Tuning a minibinder against an archaeal PIN domain nuclease

The target is a PIN domain nuclease, or possibly one domain of it, from a Candidatus Pacearchaeota archaeon.

Target sequence: MGIGIGTQNRKLCLDTSALIELYTDNEDIVDIVEKRDEICVTPITIFEFGKRKLPLVIIEDINKDHITLTLGYPEIILGLKIFKELVKKGDLINDNDILIGAICIANNVPLLTLNKKHFKKLERFGLKLV

The binder has 66 residues and three helices, and starts as: MSEEEESELEKLMESILKRIVRRYKKSGGSNEDMIKEAEKILEEAGKFFGKEELMKEMMEIFKKAQ

Computed backbone of the complex, before any changes:
């Protein structure tokens, strides 16, 4: 079959903006998501989504449909390297976006976001945007 | 709750119900378990948002569609 040429490992990670649009049935977002084999979120994504006025049972249900990528020491160190480079360039973005990007880069998973302008600053560190 | 906020809640709950159905169909789980899961979420959302009648209406529509 396909020899790892993108069909078997078509993972996609969502940031908070994309997750919100998915759960309001934005047709463009739904179409993109439904073409992927695995949908991922980050712990940051879940936390930001869950800070909305929602009961925890909804968050728990959403987690049944998605894989939560890990935020461990390697991802934090990558995020800190990115942060320090962005400070030097005067291109600093929101801490949570740096962490989301770092998680996606470390796991080699493309990111779906409605905030592409912010995340484009992370492409030079290996972030792939959809 | 504003009219906009209620509309957003309805959209959220409808999306959740669609995904519960999708999960059930993928896993081959029983309709009974699917309906119990939907009831739990709608009941808790209804209590949380003070929208018990709305969630009951959504549950009845959901049951009829199954």
């Amino acid at each position: 079959m396909g020899i790892g040429i993108g069909t078997q490992n078509r993972k996609l990670c969502l940031d908070t903006s994309a997750l919100i649009e998915l759960y309001t049935d934005n047709e463009d977002i739904v179409d993109i998501v439904e073409k992927r084999d695995e949908i991922c979120v980050t712990p940051i994504t879940i936390f930001e989504f869950g800070k909305r006025k929602l009961p925890l049972v909804i968050i728990e249900d959403i987690n049944k449909d998605h894989i939560t990528l890990t935020l461990g020491y390697p991802e934090i160190i990558l995020g800190l390297k990115i942060f320090k480079e962005l400070v030097k360039k005067g291109d600093l973005i929101n801490d949570n976006d740096i962490l989301i990007g770092a998680i996606c880069i470390a796991n080699n998973v493309p990111l779906l976001t409605l905030n592409k302008k912010h995340f484009k600053k992370l492409e030079r560190f290996g972030l792939k945007l959809v | 709750m504003s009219e906009e906020e209620e509309s957003e809640l309805e959209k959220l709950m409808e999306s959740i119900l669609k995904r519960i159905v999708r999960r059930y169909k993928k896993s081959g789980g029983s309709n009974e378990d699917m309906i119990k899961e939907a009831e739990k979420i709608l009941e808790e959302a209804g209590k949380f948002f003070g929208k018990e009648e709305l969630m009951k209406e959504m549950m009845e529509i959901f049951k009829k569609a199954q």

The site on the target includes the helical residues L22, Y23, T24, V33, E34, V57, I58, D61, K64 and D65, and the loop residues D25, D37, K53, L54 and P55. Every structure and binding effect here is a computational prediction, and nothing has been measured. Each candidate adds one mutation to the baseline, the best design so far.

1. The binder's R23, in helix 1, forms salt bridges with the target's D61 and D65 and lies against its K64. What does R23K do to affinity? It is predicted to lower it sharply. Lysine keeps only the bridge to D65, and the binder's E37 loses its own to target K64. Arginine's broad, forked tip probably serves two acids in a way that a single amino group cannot.

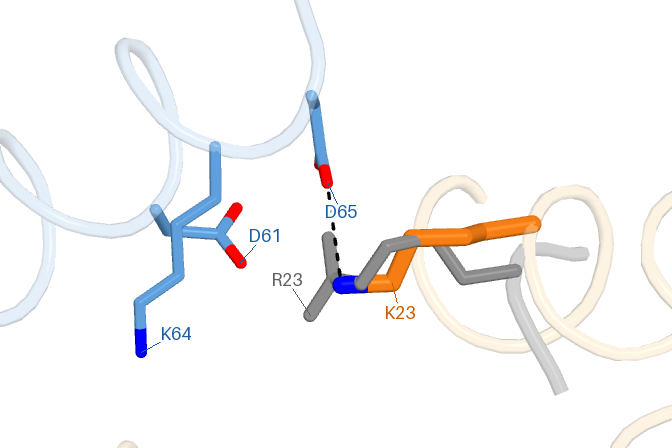
R23K with the target's D61, K64 and D65, showing the old side chain in gray, the new one in orange and target residues in blue. Here and below, any dashes link polar atoms that lie close in one sampled model; the text goes by what most predictions agree on, which may be fewer bonds.

2. In helix 2, the binder's F48 rests on the target's K53, L54 and P55. Would F48Y hurt how the binder sticks? No, it likely has no real effect. Tyrosine covers the same loop residues, so the ring appears to do the work, and F48 stays.

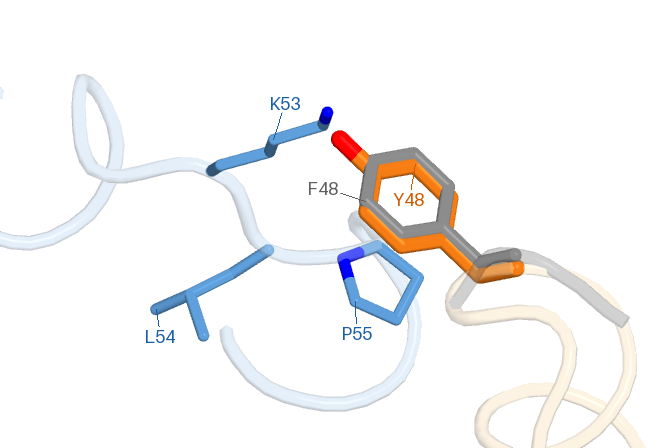
F48Y with the target's K53, L54 and P55.

3. The binder's M13 reaches from helix 1 to the target's I58. How does M13A change binding? It impairs it in the model. Alanine makes no lasting contact with the target, and is probably too short to cover this hydrophobic side chain.

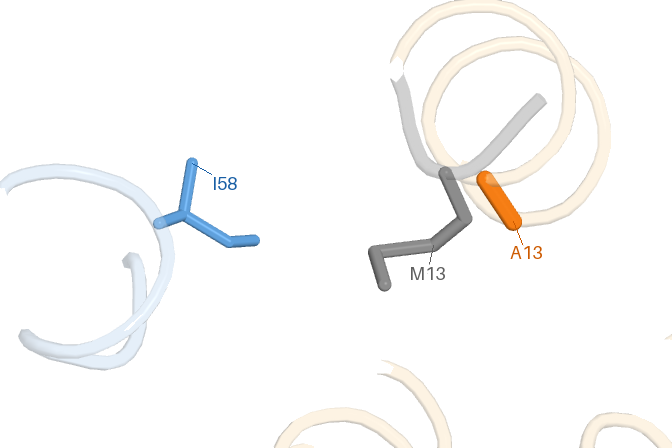
M13A with the target's I58.

4. The binder's M58, in helix 3, has no steady contact with the target. Does M58R favour binding or disfavour it? Neither, the prediction suggests. Arginine also finds no partner on the target, and the baseline stands.

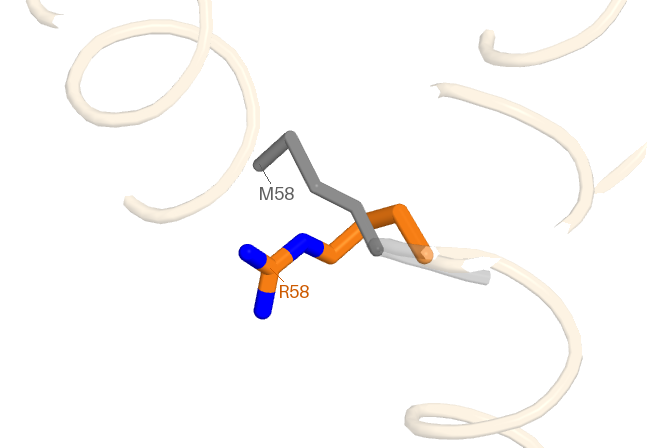
M58R, with no target residue near enough to draw.

5. In helix 1, the binder's I20 lies against the target's D61. Does I20M affect how the binder binds? It seems to: predicted binding improves, and this candidate becomes the baseline. Methionine only grazes D61, while the binder's R19 gains a hydrogen bond to the backbone of target L22 and a salt bridge to target D25. A flexible, unbranched side chain may let its neighbours settle better, though its own contacts do not explain the gain.

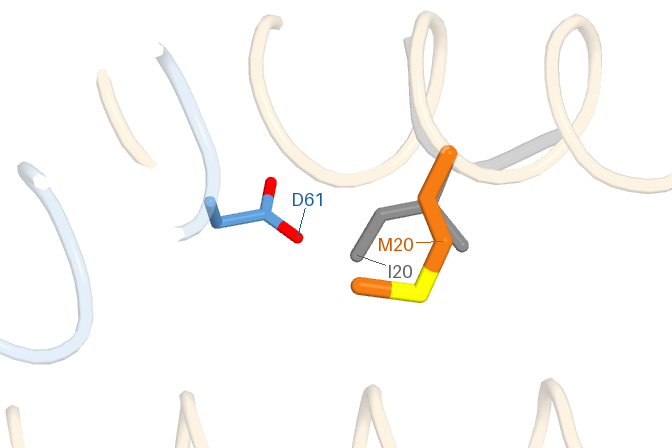
I20M with the target's D61.

6. The binder's E44, in helix 2, leans on the target's V57. What does E44Q do to affinity? Nothing meaningful; computed affinity holds steady, and E44 stays. Glutamine makes the same contact, which suggests that the charge matters little here.

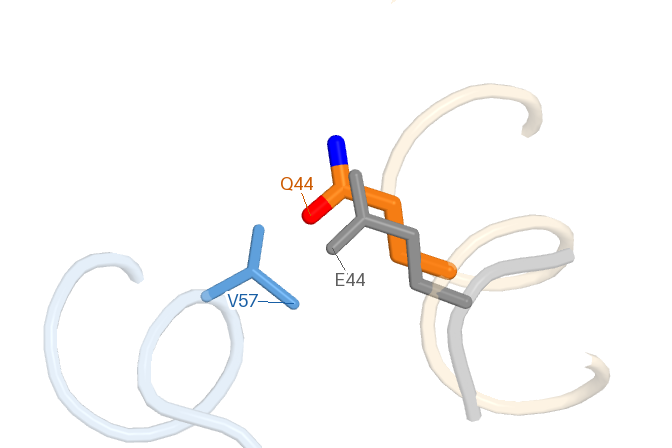
E44Q with the target's V57.

7. The binder's S15, in helix 1, touches the target's Y23. Would S15V hurt binding? No, it should actually help, according to the model, and it joins I20M in the baseline. Valine contacts both Y23 and D25 of the target, and the binder's R19 trades its two recently gained interactions for a salt bridge with target D65. A compact nonpolar group plausibly sits better than a hydroxyl against the tyrosine ring.

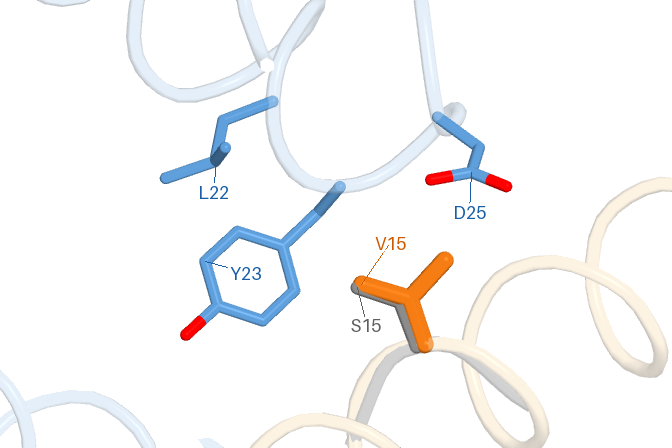
S15V with the target's L22, Y23 and D25.

8. From helix 1, the binder's R22 forms a salt bridge with the target's E34. How does R22K change binding? It leaves predicted binding about the same and is not kept. Lysine preserves the bridge, and the binder's R19 also reaches E34. With only one acid to meet, either basic residue seems to serve.

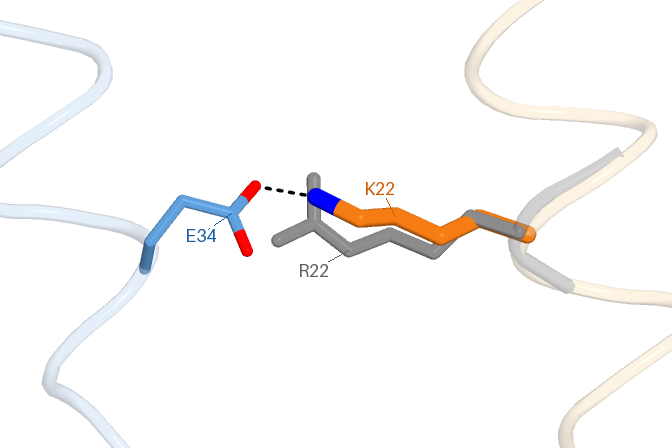
R22K with the target's E34.

9. The binder's R19, in helix 1, lies along the target's L22 and Y23 and pairs with its D65. Does R19F favour binding or disfavour it? The prediction disfavours it. Phenylalanine touches all three residues but cannot form the salt bridge. The position probably needs both a long stem for packing and a charged tip for the acid.

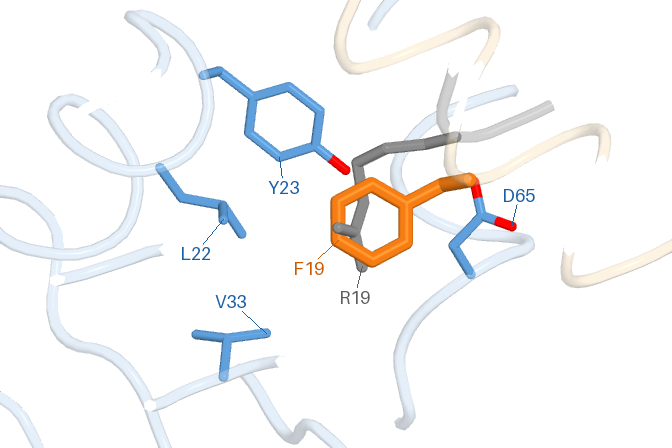
R19F with the target's L22, Y23, V33 and D65.

10. In helix 1, the binder's L12 sits against the target's Y23. Does L12V affect binding? It seems to: modelled binding weakens. Valine only brushes the target's Y23 and T24, and new contacts elsewhere do not compensate. Being one carbon shorter, it likely falls short of a snug fit on the ring.

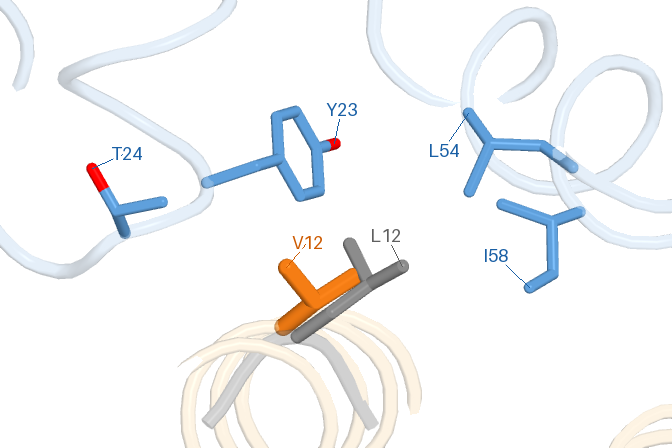
L12V with the target's Y23, T24, L54 and I58.

11. The binder's F49, in helix 2, shares the target's K53, L54 and P55 with its neighbour F48. What does F49Y do to affinity? Predicted affinity hardly moves, so F49 stays. Tyrosine keeps the contact with P55 and hydrogen bonds to the backbone of K53, but no longer rests on L54. The gain and the loss may cancel.

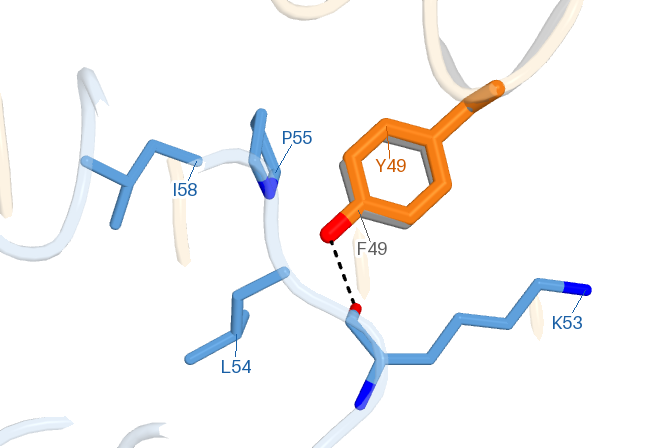
F49Y with the target's K53, L54, P55 and I58.

12. Back in helix 1, the binder's V15 touches the target's Y23 and D25. Would V15Y hurt binding? Yes, it is predicted to. Tyrosine spreads across the target's L22, Y23 and V30 and leaves D25. Since valine outdoes both serine and tyrosine, this spot seems to suit a small hydrophobic group, and touching more residues need not mean a better fit.

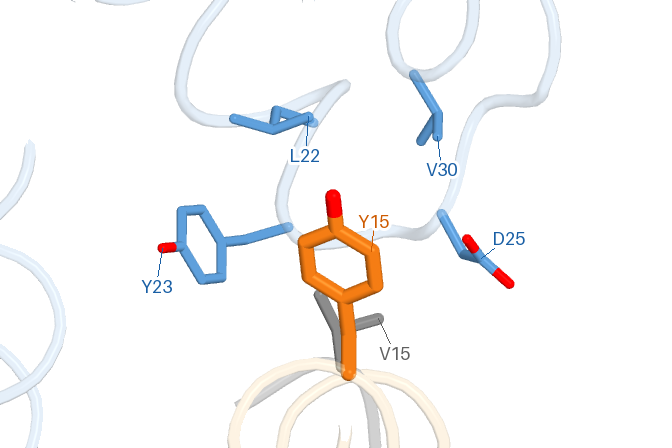
V15Y with the target's L22, Y23, D25 and V30.

13. The binder's M59, in helix 3, makes no lasting contact with the target. How does M59L change binding? Computed binding is essentially unchanged, and the mutation is dropped. Leucine likewise stays off the target. The binder's I41 picks up the target's V57 and I58, but this shift also occurs in candidates that fare worse, so it says little.

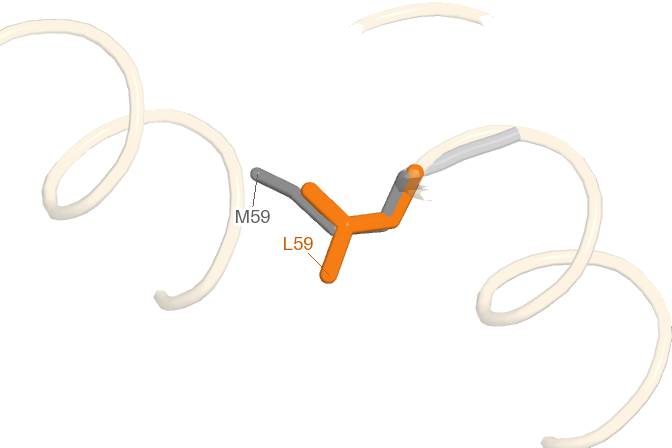
M59L, with no target residue near enough to draw.

14. The binder's F49 still covers the target's K53, L54 and P55. Does F49M favour binding or disfavour it? It disfavours it in the model. Methionine makes only glancing contact with K53 and P55. As tyrosine is tolerated here, the loop probably wants a flat aromatic face, which stacks well on proline, and hydrophobicity alone is not enough.

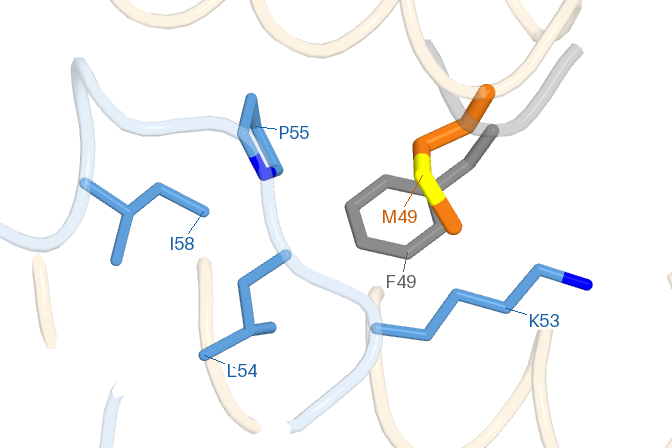
F49M with the target's K53, L54, P55 and I58.

15. In helix 2, the binder's K40 just skims the target's V57. Does K40Y affect binding? It does not appear to in the prediction, and K40 stays. Tyrosine does settle against V57, but added contact at what looks like the rim of the interface seems to be worth little.

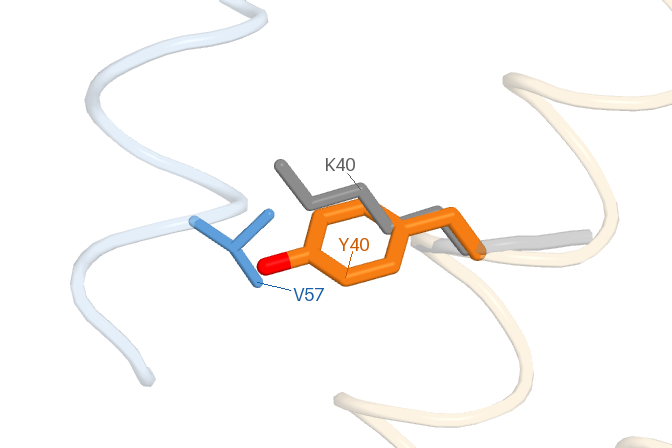
K40Y with the target's V57.

16. The binder's A45, in helix 2, lightly touches the target's P55 and I58. What does A45K do to affinity? It is expected to lower it greatly. Lysine presses on the target's V57 and I58 and bridges to its D61, while the binder's R23 and I41 both lose their hold on D61. The long, charged side chain probably wedges into a tight space and displaces better interactions than the one it brings.

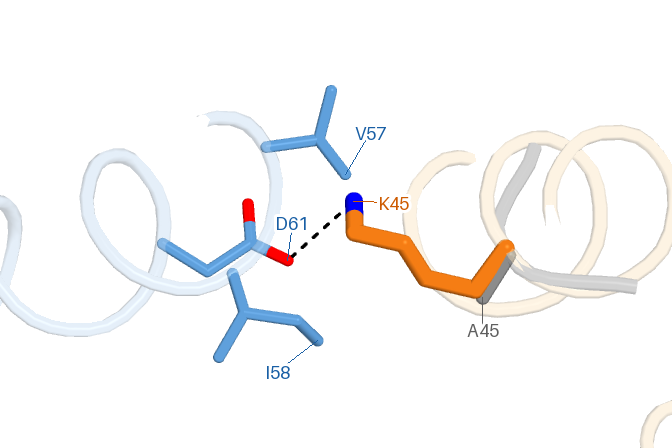
A45K with the target's V57, I58 and D61, with the old binder laid onto the new pose.

17. One turn back along helix 2, the binder's I41 rests on the target's D61. Would I41Y hurt binding? Yes, it is predicted to hurt badly. Tyrosine touches the target's V57 as well as D61, and the binder's K40 gains a salt bridge to target E60. These contacts do not explain the drop, though the ring may be too bulky for the space between the helices.

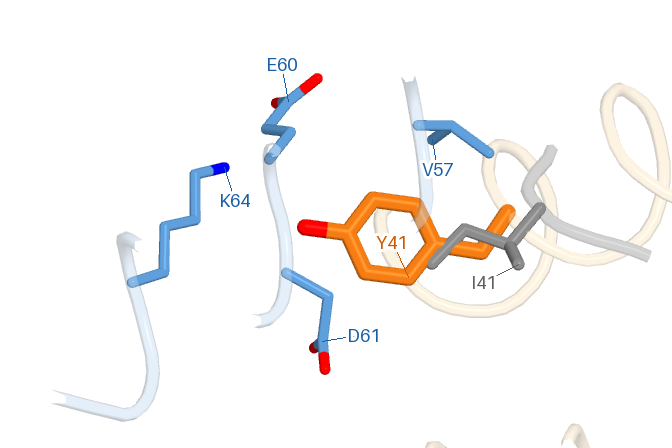
I41Y with the target's V57, E60, D61 and K64.

18. The binder's R22, in helix 1, still pairs with the target's E34. How does R22M change binding? It leaves modelled binding much as it was and is not kept. Methionine gives up the salt bridge and scarcely reaches E34. With lysine and methionine both tolerated, this bridge seems dispensable, perhaps because it is exposed to water.

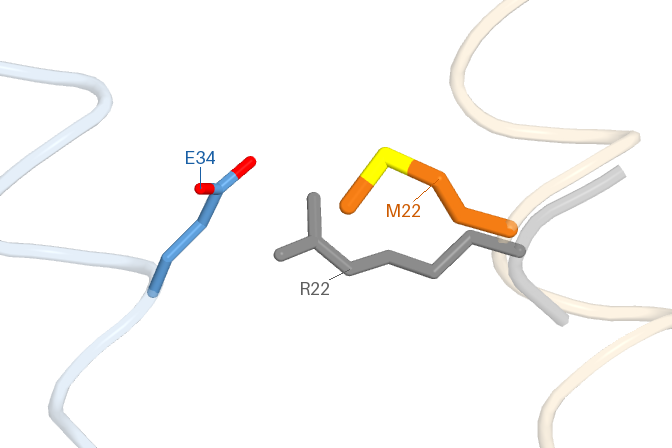
R22M with the target's E34.

The best design carries I20M and S15V. It is predicted to bind far better than the starting design, and its interface is modelled with confidence.

Final sequence: MSEEEESELEKLMEVILKRMVRRYKKSGGSNEDMIKEAEKILEEAGKFFGKEELMKEMMEIFKKAQ

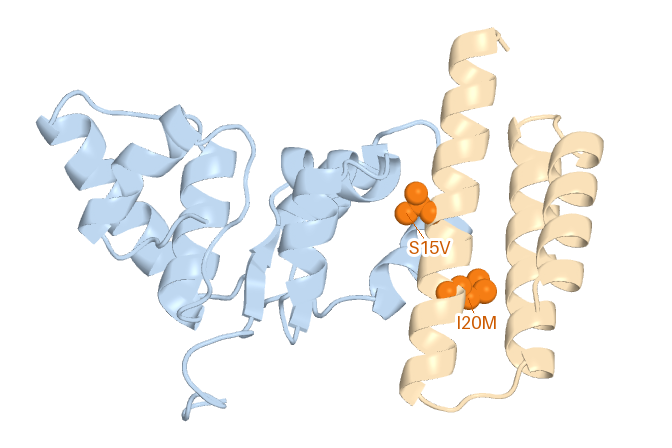
The final complex, with the target in pale blue, the binder in pale orange and the side chains that differ from the start as orange spheres.

What does this target want from a binder? The predictions favour hydrophobic cover for its Y23 and I58, supplied by the binder's L12, V15, M13 and the untested I16. Leucine at 12 and methionine at 13 seem to need their reach, while 15 does best with a compact valine. The target's loop from K53 to P55 suits aromatic rings at binder positions 48 and 49, either phenylalanine or tyrosine. Its D61 and D65 are best met by arginine at binder position 23, supported by arginine at 19, with methionine preferred over isoleucine at 20.

Binder positions 22, 40, 44, 58 and 59 tolerate the changes tried, with no predicted gain. The predictions argue against shortening the hydrophobic anchors, losing the ring at 49, replacing the arginines at 19 and 23, or putting large side chains at 15, 41 and 45, even when these make new contacts.